The target was a protein adenylyltransferase from Methanobacteriaceae, possibly a single domain of it.

Target sequence: MESITSILNQEKIIFAYLHGSFLKENFRDIDLAIYLEKKLDKKEALHLEFEIESELENAIHFPVDVRILNHSPLSFRYNVFKEGTLLFSKDELTRSDFISLTMVMYHDFNFYRKRYMKEALGLEI

The site comprised a helical face, a neighbouring strand and the surrounding loops, with hydrophobic side chains exposed among several acidic ones. The binder was a 122-residue nanobody.

Starting design: QVQLVESGGGSAQPGGSLRLSCAVSGSTLTPYSMGWFRQAPGKQRELVARIANEDGLTNYADSVKGRFTISRDNGWNTVYLQSNSLKPEDSAVYYCNVKIKDYGDYPSYHYWGQGTQVTVSS

Residues were numbered sequentially along each chain, without an antibody numbering scheme. All structures and binding effects described here were computed rather than measured.

In the starting model, CDR1 and CDR2 surrounded target F50 on the helix, CDR3 ran along the target strand from V64 to R67, and the framework met target E57, N58, H61 and P63. Each trial modified the best design so far, called the incumbent.

## Trial 1: I51->M/D105->R

The I51->M/D105->R variant was expected to bind about as well as the starting design, which remained the incumbent. In CDR2, methionine only grazed target F50, as isoleucine had. In CDR3, residue 105 stayed at the edge of target P73 and now also brushed target R67. Both positions were probably too peripheral for these changes, even a charge reversal, to matter.

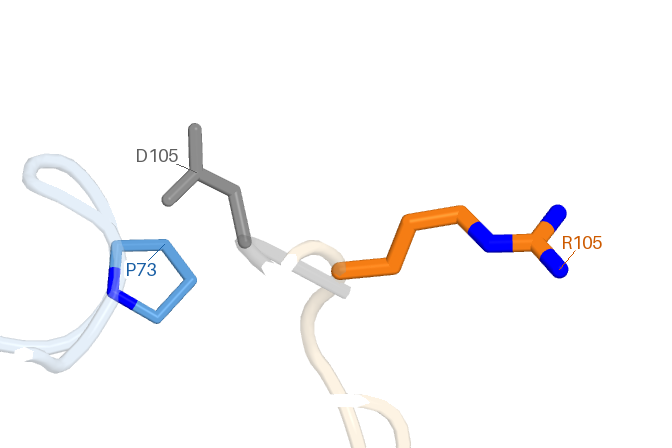
Binder D105->R beside target P73, with the old binder superposed on the new pose, the old side chain gray, the new one orange and the target blue. In every panel, a dashed line is a polar contact in that particular model; only those that persist from model to model count as bonds in the text.

## Trial 2: D55->V/K101->N

Modelling suggested that D55->V/K101->N greatly loosened binding, and the pair was discarded. Binder D55 in CDR2 had rested against target K43. Binder K101 in CDR3 had formed salt bridges with target E49, E53 and D65 and a hydrogen bond to the V66 backbone. The variant could not be placed reliably. A short, neutral asparagine would poorly replace lysine in that acidic cluster, although the valine may also have contributed.

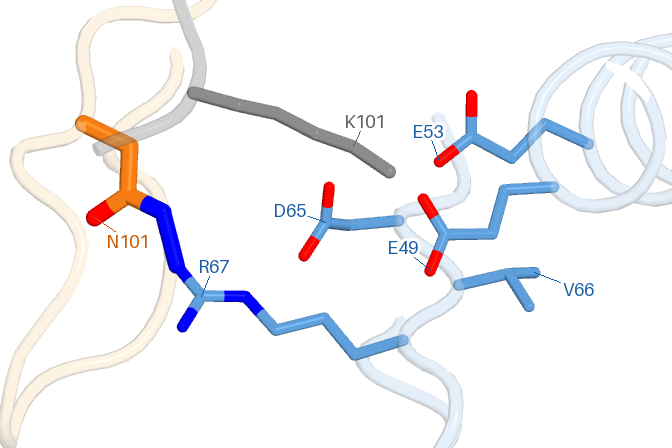
Binder K101->N with target E49, E53, D65, V66 and R67.

## Trial 3: R50->H/D55->W

With R50->H/D55->W in CDR2, the binder was predicted to bind far more loosely, so the incumbent stood. Binder R50 had lain against target F50, paired with E53 and E57, and hydrogen-bonded to S54. No dependable complex emerged for the variant. Histidine probably lacked arginine's reach and charge, but its effect could not be separated from that of the bulky tryptophan.

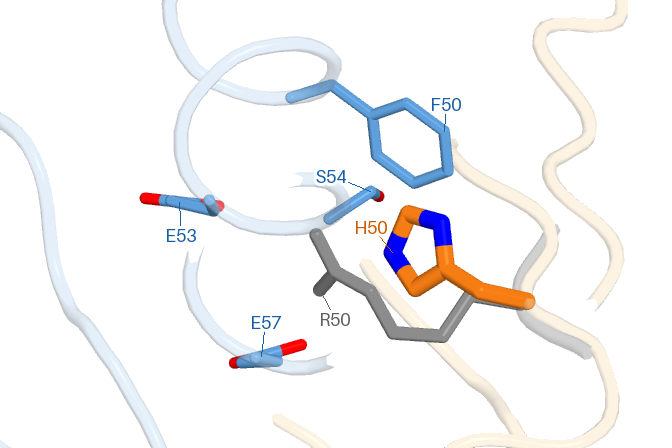
Binder R50->H, superposed on the earlier pose, with target F50, E53, S54 and E57.

## Trial 4: R50->Y/S108->D

The R50->Y/S108->D variant was expected to bind much less tightly than the incumbent and was dropped. Its placement was uncertain, but either change offered a plausible cause. Tyrosine could not reproduce the arginine's salt bridges. In CDR3, S108 had hydrogen-bonded to target D65 and R67, and aspartate there would put a negative charge beside D65.

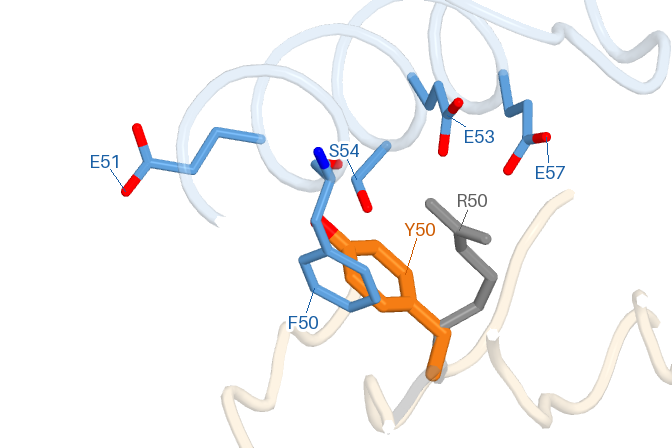
Binder R50->Y, superposed on the earlier pose, with target F50, E51, E53, S54 and E57.

## Trial 5: R50->W/D55->Y

Modelling indicated that R50->W/D55->Y sharply weakened binding, and neither substitution was kept. Aromatic rings replaced the residues facing the target's helical glutamates and K43, and no trustworthy binding geometry resulted. Loss of binder R50 was common to this trial and the previous two, which implicated it, although it had never been changed alone.

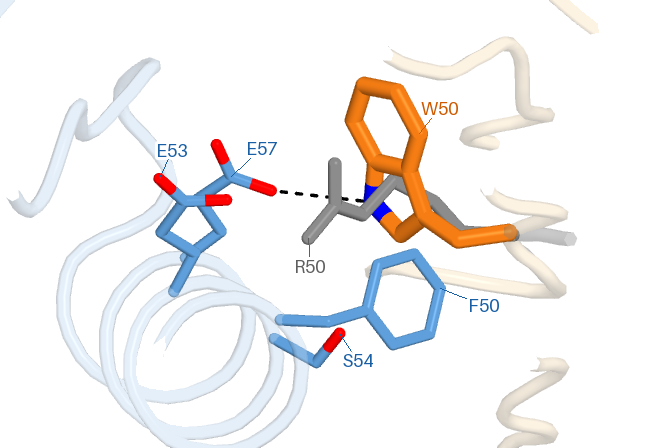
Binder R50->W with target F50, E53, S54 and E57.

## Trial 6: K101->F

Carrying K101->F alone, the binder was predicted to bind far more loosely, and lysine was retained. The variant had no reliably modelled complex. Phenylalanine could neither pair with target E49, E53 and D65 nor donate a side-chain hydrogen bond to the V66 backbone. As the asparagine variant had suggested, this cluster appeared to need a cation, despite the like charge of target R67 nearby.

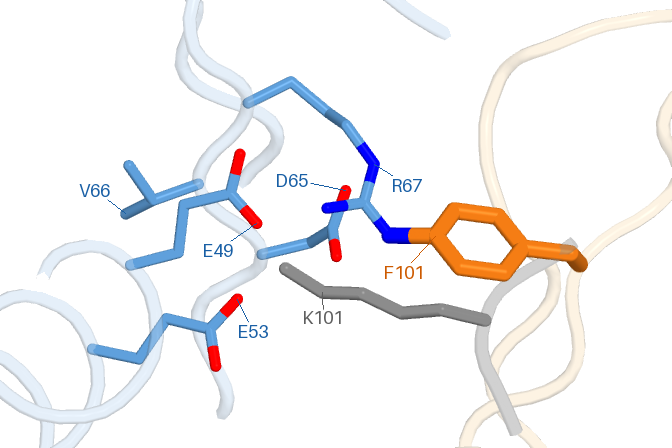
Binder K101->F with target E49, E53, D65, V66 and R67.

## Trial 7: H110->F

The H110->F variant was expected to bind more tightly and became the incumbent. The CDR3 histidine had contacted target D29 and P63, with a hydrogen bond to D29. Phenylalanine gave up that bond and lay against target D29 and D65. Elsewhere in the loop, binder Y103 gained contact with target K42 and A45, and binder Y106 with target F76. The benefit may therefore have come from better seating of CDR3 as a whole.

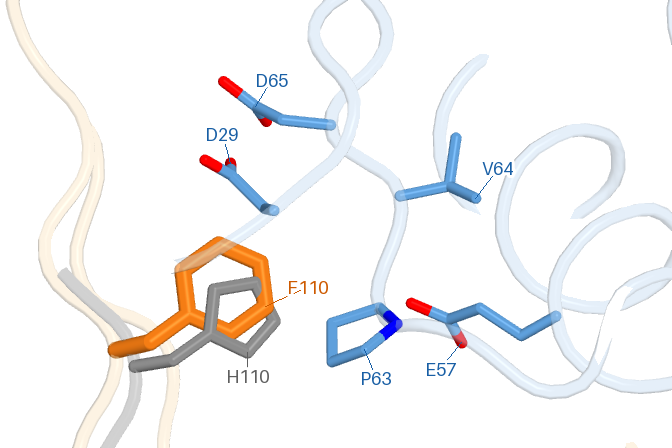
Binder H110->F with target D29, E57, P63, V64 and D65.

## Trial 8: F110->I

The modelled complex suggested that F110->I left binding essentially unchanged, so phenylalanine stayed. The smaller isoleucine only skimmed target D29 and D65, while binder Y32 lost its packing against target E53 and gained a hydrogen bond to the target L46 backbone. An aromatic ring thus seemed dispensable at position 110.

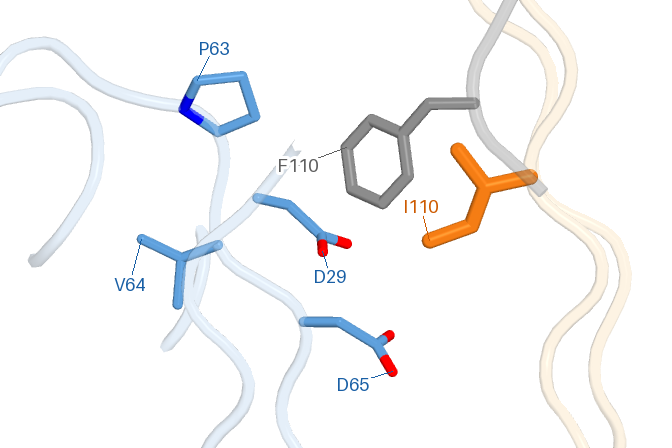
Binder F110->I with target D29, P63, V64 and D65.

## Trial 9: F110->W

With F110->W, the binder was predicted to bind as before, and the incumbent was kept. Tryptophan reached target F27, D29 and P63 and hydrogen-bonded to D29, but no longer lay against D65. Binder W112 also lost contact with target P63. These gains and losses may have cancelled.

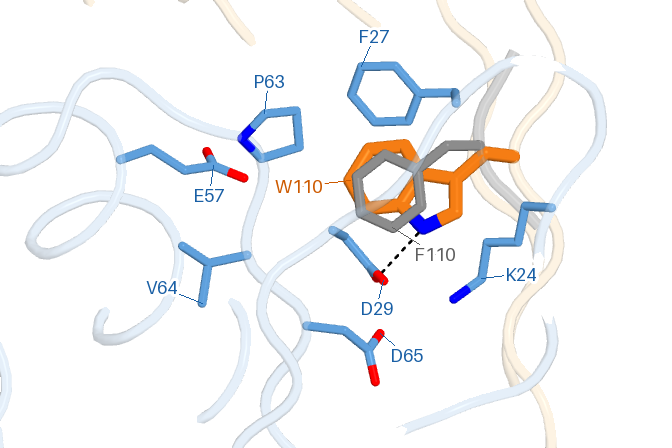
Binder F110->W with target K24, F27, D29, E57, P63, V64 and D65.

## Trial 10: K99->L

The K99->L variant was expected to bind more tightly than the incumbent and replaced it. This CDR3 lysine had formed salt bridges with target E53 and D65 and a hydrogen bond to the V64 backbone, whereas leucine simply rested on D65. Binder F37 gained contact with target H61 and F62, and binder Y32 bonded to the target L46 backbone. Losses included the salt bridge from binder R50 to target E53.

Burying a charge costs favourable interactions with water. With binder K101 already serving the same acids, K99 may not have repaid that cost.

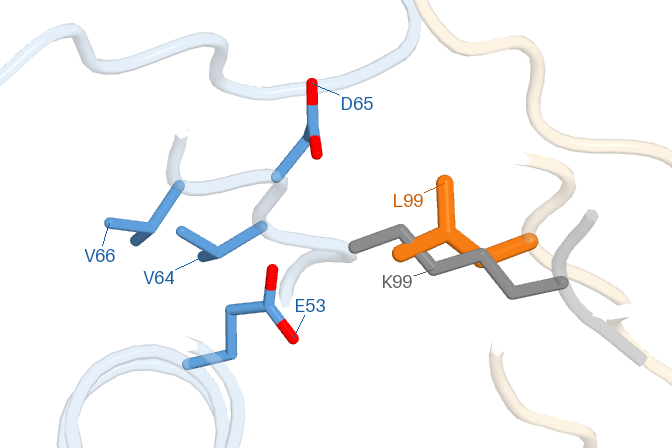
Binder K99->L with target E53, V64, D65 and V66.

## Trial 11: A52->S

Modelling suggested that A52->S did not appreciably alter binding, and it was set aside. Both small CDR2 residues sat against target F50. New contacts from binder E54 to target L46 and from binder N97 to target P63 brought no evident advantage.

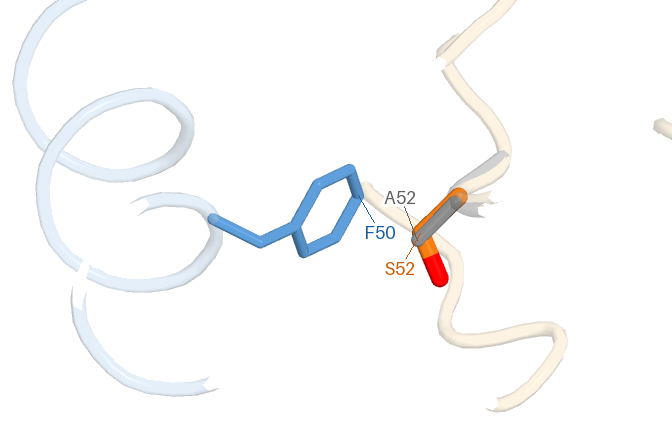
Binder A52->S beside target F50.

## Trial 12: N59->Q/P107->D

Once N59->Q/P107->D was introduced, the binder was predicted to bind more tightly, and both substitutions were carried forward. In CDR2, asparagine had hydrogen-bonded to target N58 and the S54 backbone, while the longer glutamine packed against both residues. In CDR3, proline had scarcely met target R67, but aspartate made a backbone hydrogen bond to it.

Binder S33 regained contact with target F50 and binder K101 approached target R67, while binder L99 and Y103 lost packing against target D65 and R67, respectively. Replacing proline frees a backbone amide, which may have helped, but neither substitution was tested alone.

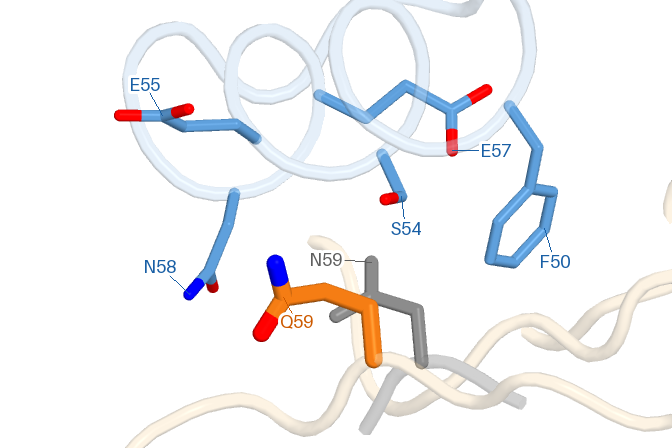
Binder N59->Q with target F50, S54, E55, E57 and N58.

## Trial 13: A52->S

Made on the new incumbent, the A52->S variant was expected to bind equally well and was not retained. Serine again took alanine's place against target F50, this time without changes elsewhere. Its hydroxyl apparently added nothing useful.

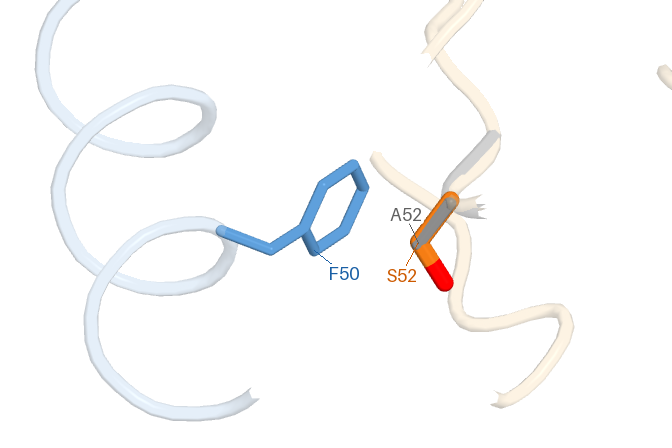
Binder A52->S with target F50.

## Trial 14: G104->E

The modelled complex indicated that G104->E made little difference to binding, and glycine stayed. Either residue made only glancing contact with target P73, so the added CDR3 carboxylate probably remained in solvent.

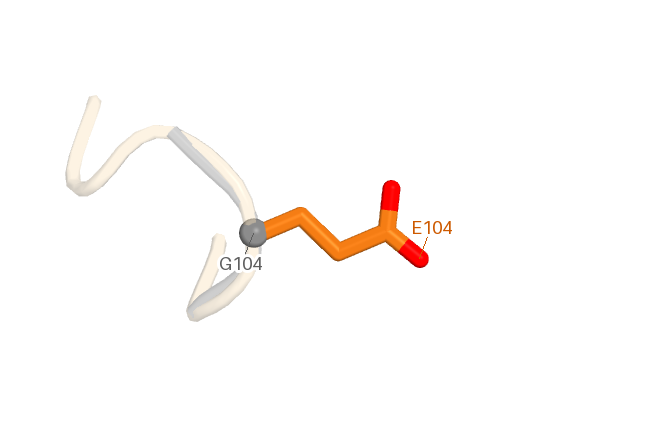
Binder G104->E, with no target residue near enough to be drawn.

## Trial 15: T28->S

With T28->S, the binder was predicted to bind as before, leaving the incumbent in place. Neither residue at this CDR1 position touched the target consistently, which plausibly explained the indifference to a lost methyl group.

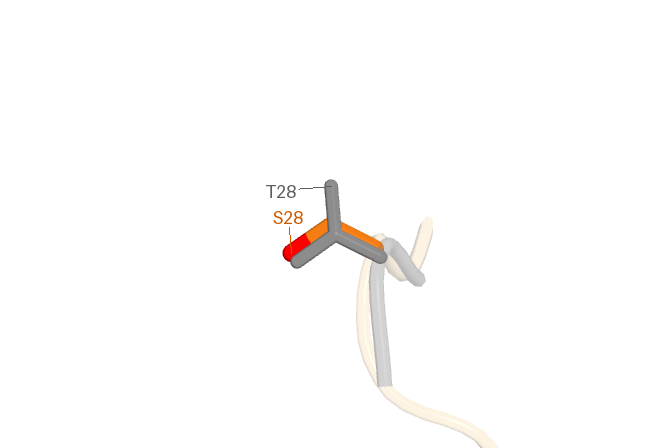
Binder T28->S, with no target residue within drawing distance.

## Trial 16: L57->R/L99->K

The L57->R/L99->K variant was expected to bind far less tightly than the incumbent and was rejected. In CDR2, arginine kept leucine's contacts with target H47 and F50 and added a hydrogen bond to H47. At position 99, where leucine had made only light contact, lysine restored bonds to target E53 and the V64 backbone.

Binder Y32 and R50 also regained bonds to target E53. However, binder F37 and L47 lost interactions with target H61, and binder D102 lost its backbone bond to target R67. The added charges may have shifted the binder unfavourably. Trial 10 pointed to the lysine as one cause, but the arginine's share remained unknown.

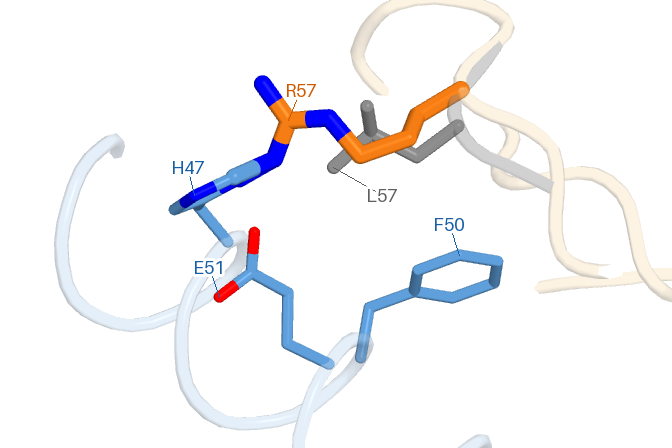
Binder L57->R with target H47, F50 and E51.

## The final design and the target's preferences

The best design came from trial 12 and carried N59->Q/K99->L/P107->D/H110->F. It was predicted to bind far better than the starting design, with a confidently modelled interface.

Final design: QVQLVESGGGSAQPGGSLRLSCAVSGSTLTPYSMGWFRQAPGKQRELVARIANEDGLTQYADSVKGRFTISRDNGWNTVYLQSNSLKPEDSAVYYCNVLIKDYGDYDSYFYWGQGTQVTVSS

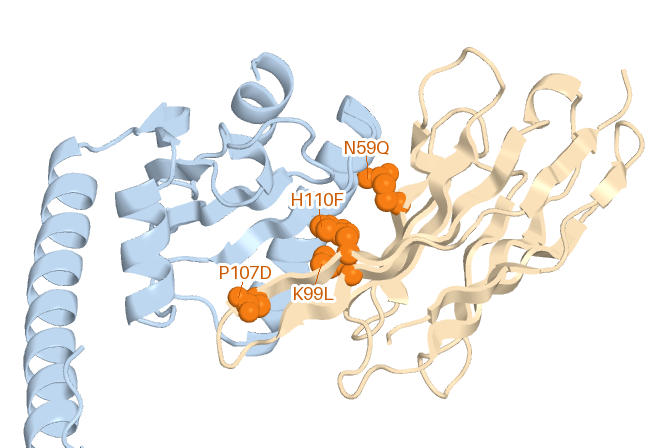
The final complex, with the target pale blue, the binder pale orange and side chains that differed from the start as orange spheres.

The predictions favoured two long, positively charged anchors on the binder: K101 among target E49, E53 and D65 and, on less direct evidence, R50 against target F50 and E57. Binder Y32, S33, A52 and L57 enclosed target F50 with uncharged side chains. Along the strand, binder S108 supplied a small hydrogen-bonding group, and D102 and D107 held target R67 through backbone bonds. Framework F37, L47 and W112 covered the target's helix end and adjoining loop.

The models preferred leucine to lysine at binder position 99 and a hydrophobic residue at 110, where phenylalanine, isoleucine and tryptophan were comparable. Binder Q59 and D107 were favoured as a pair, whereas the changes tried at 28, 51, 52, 104 and 105 offered little. The predictions argued against removing either anchor, and against assuming that extra salt bridges would improve binding simply because the site was acidic.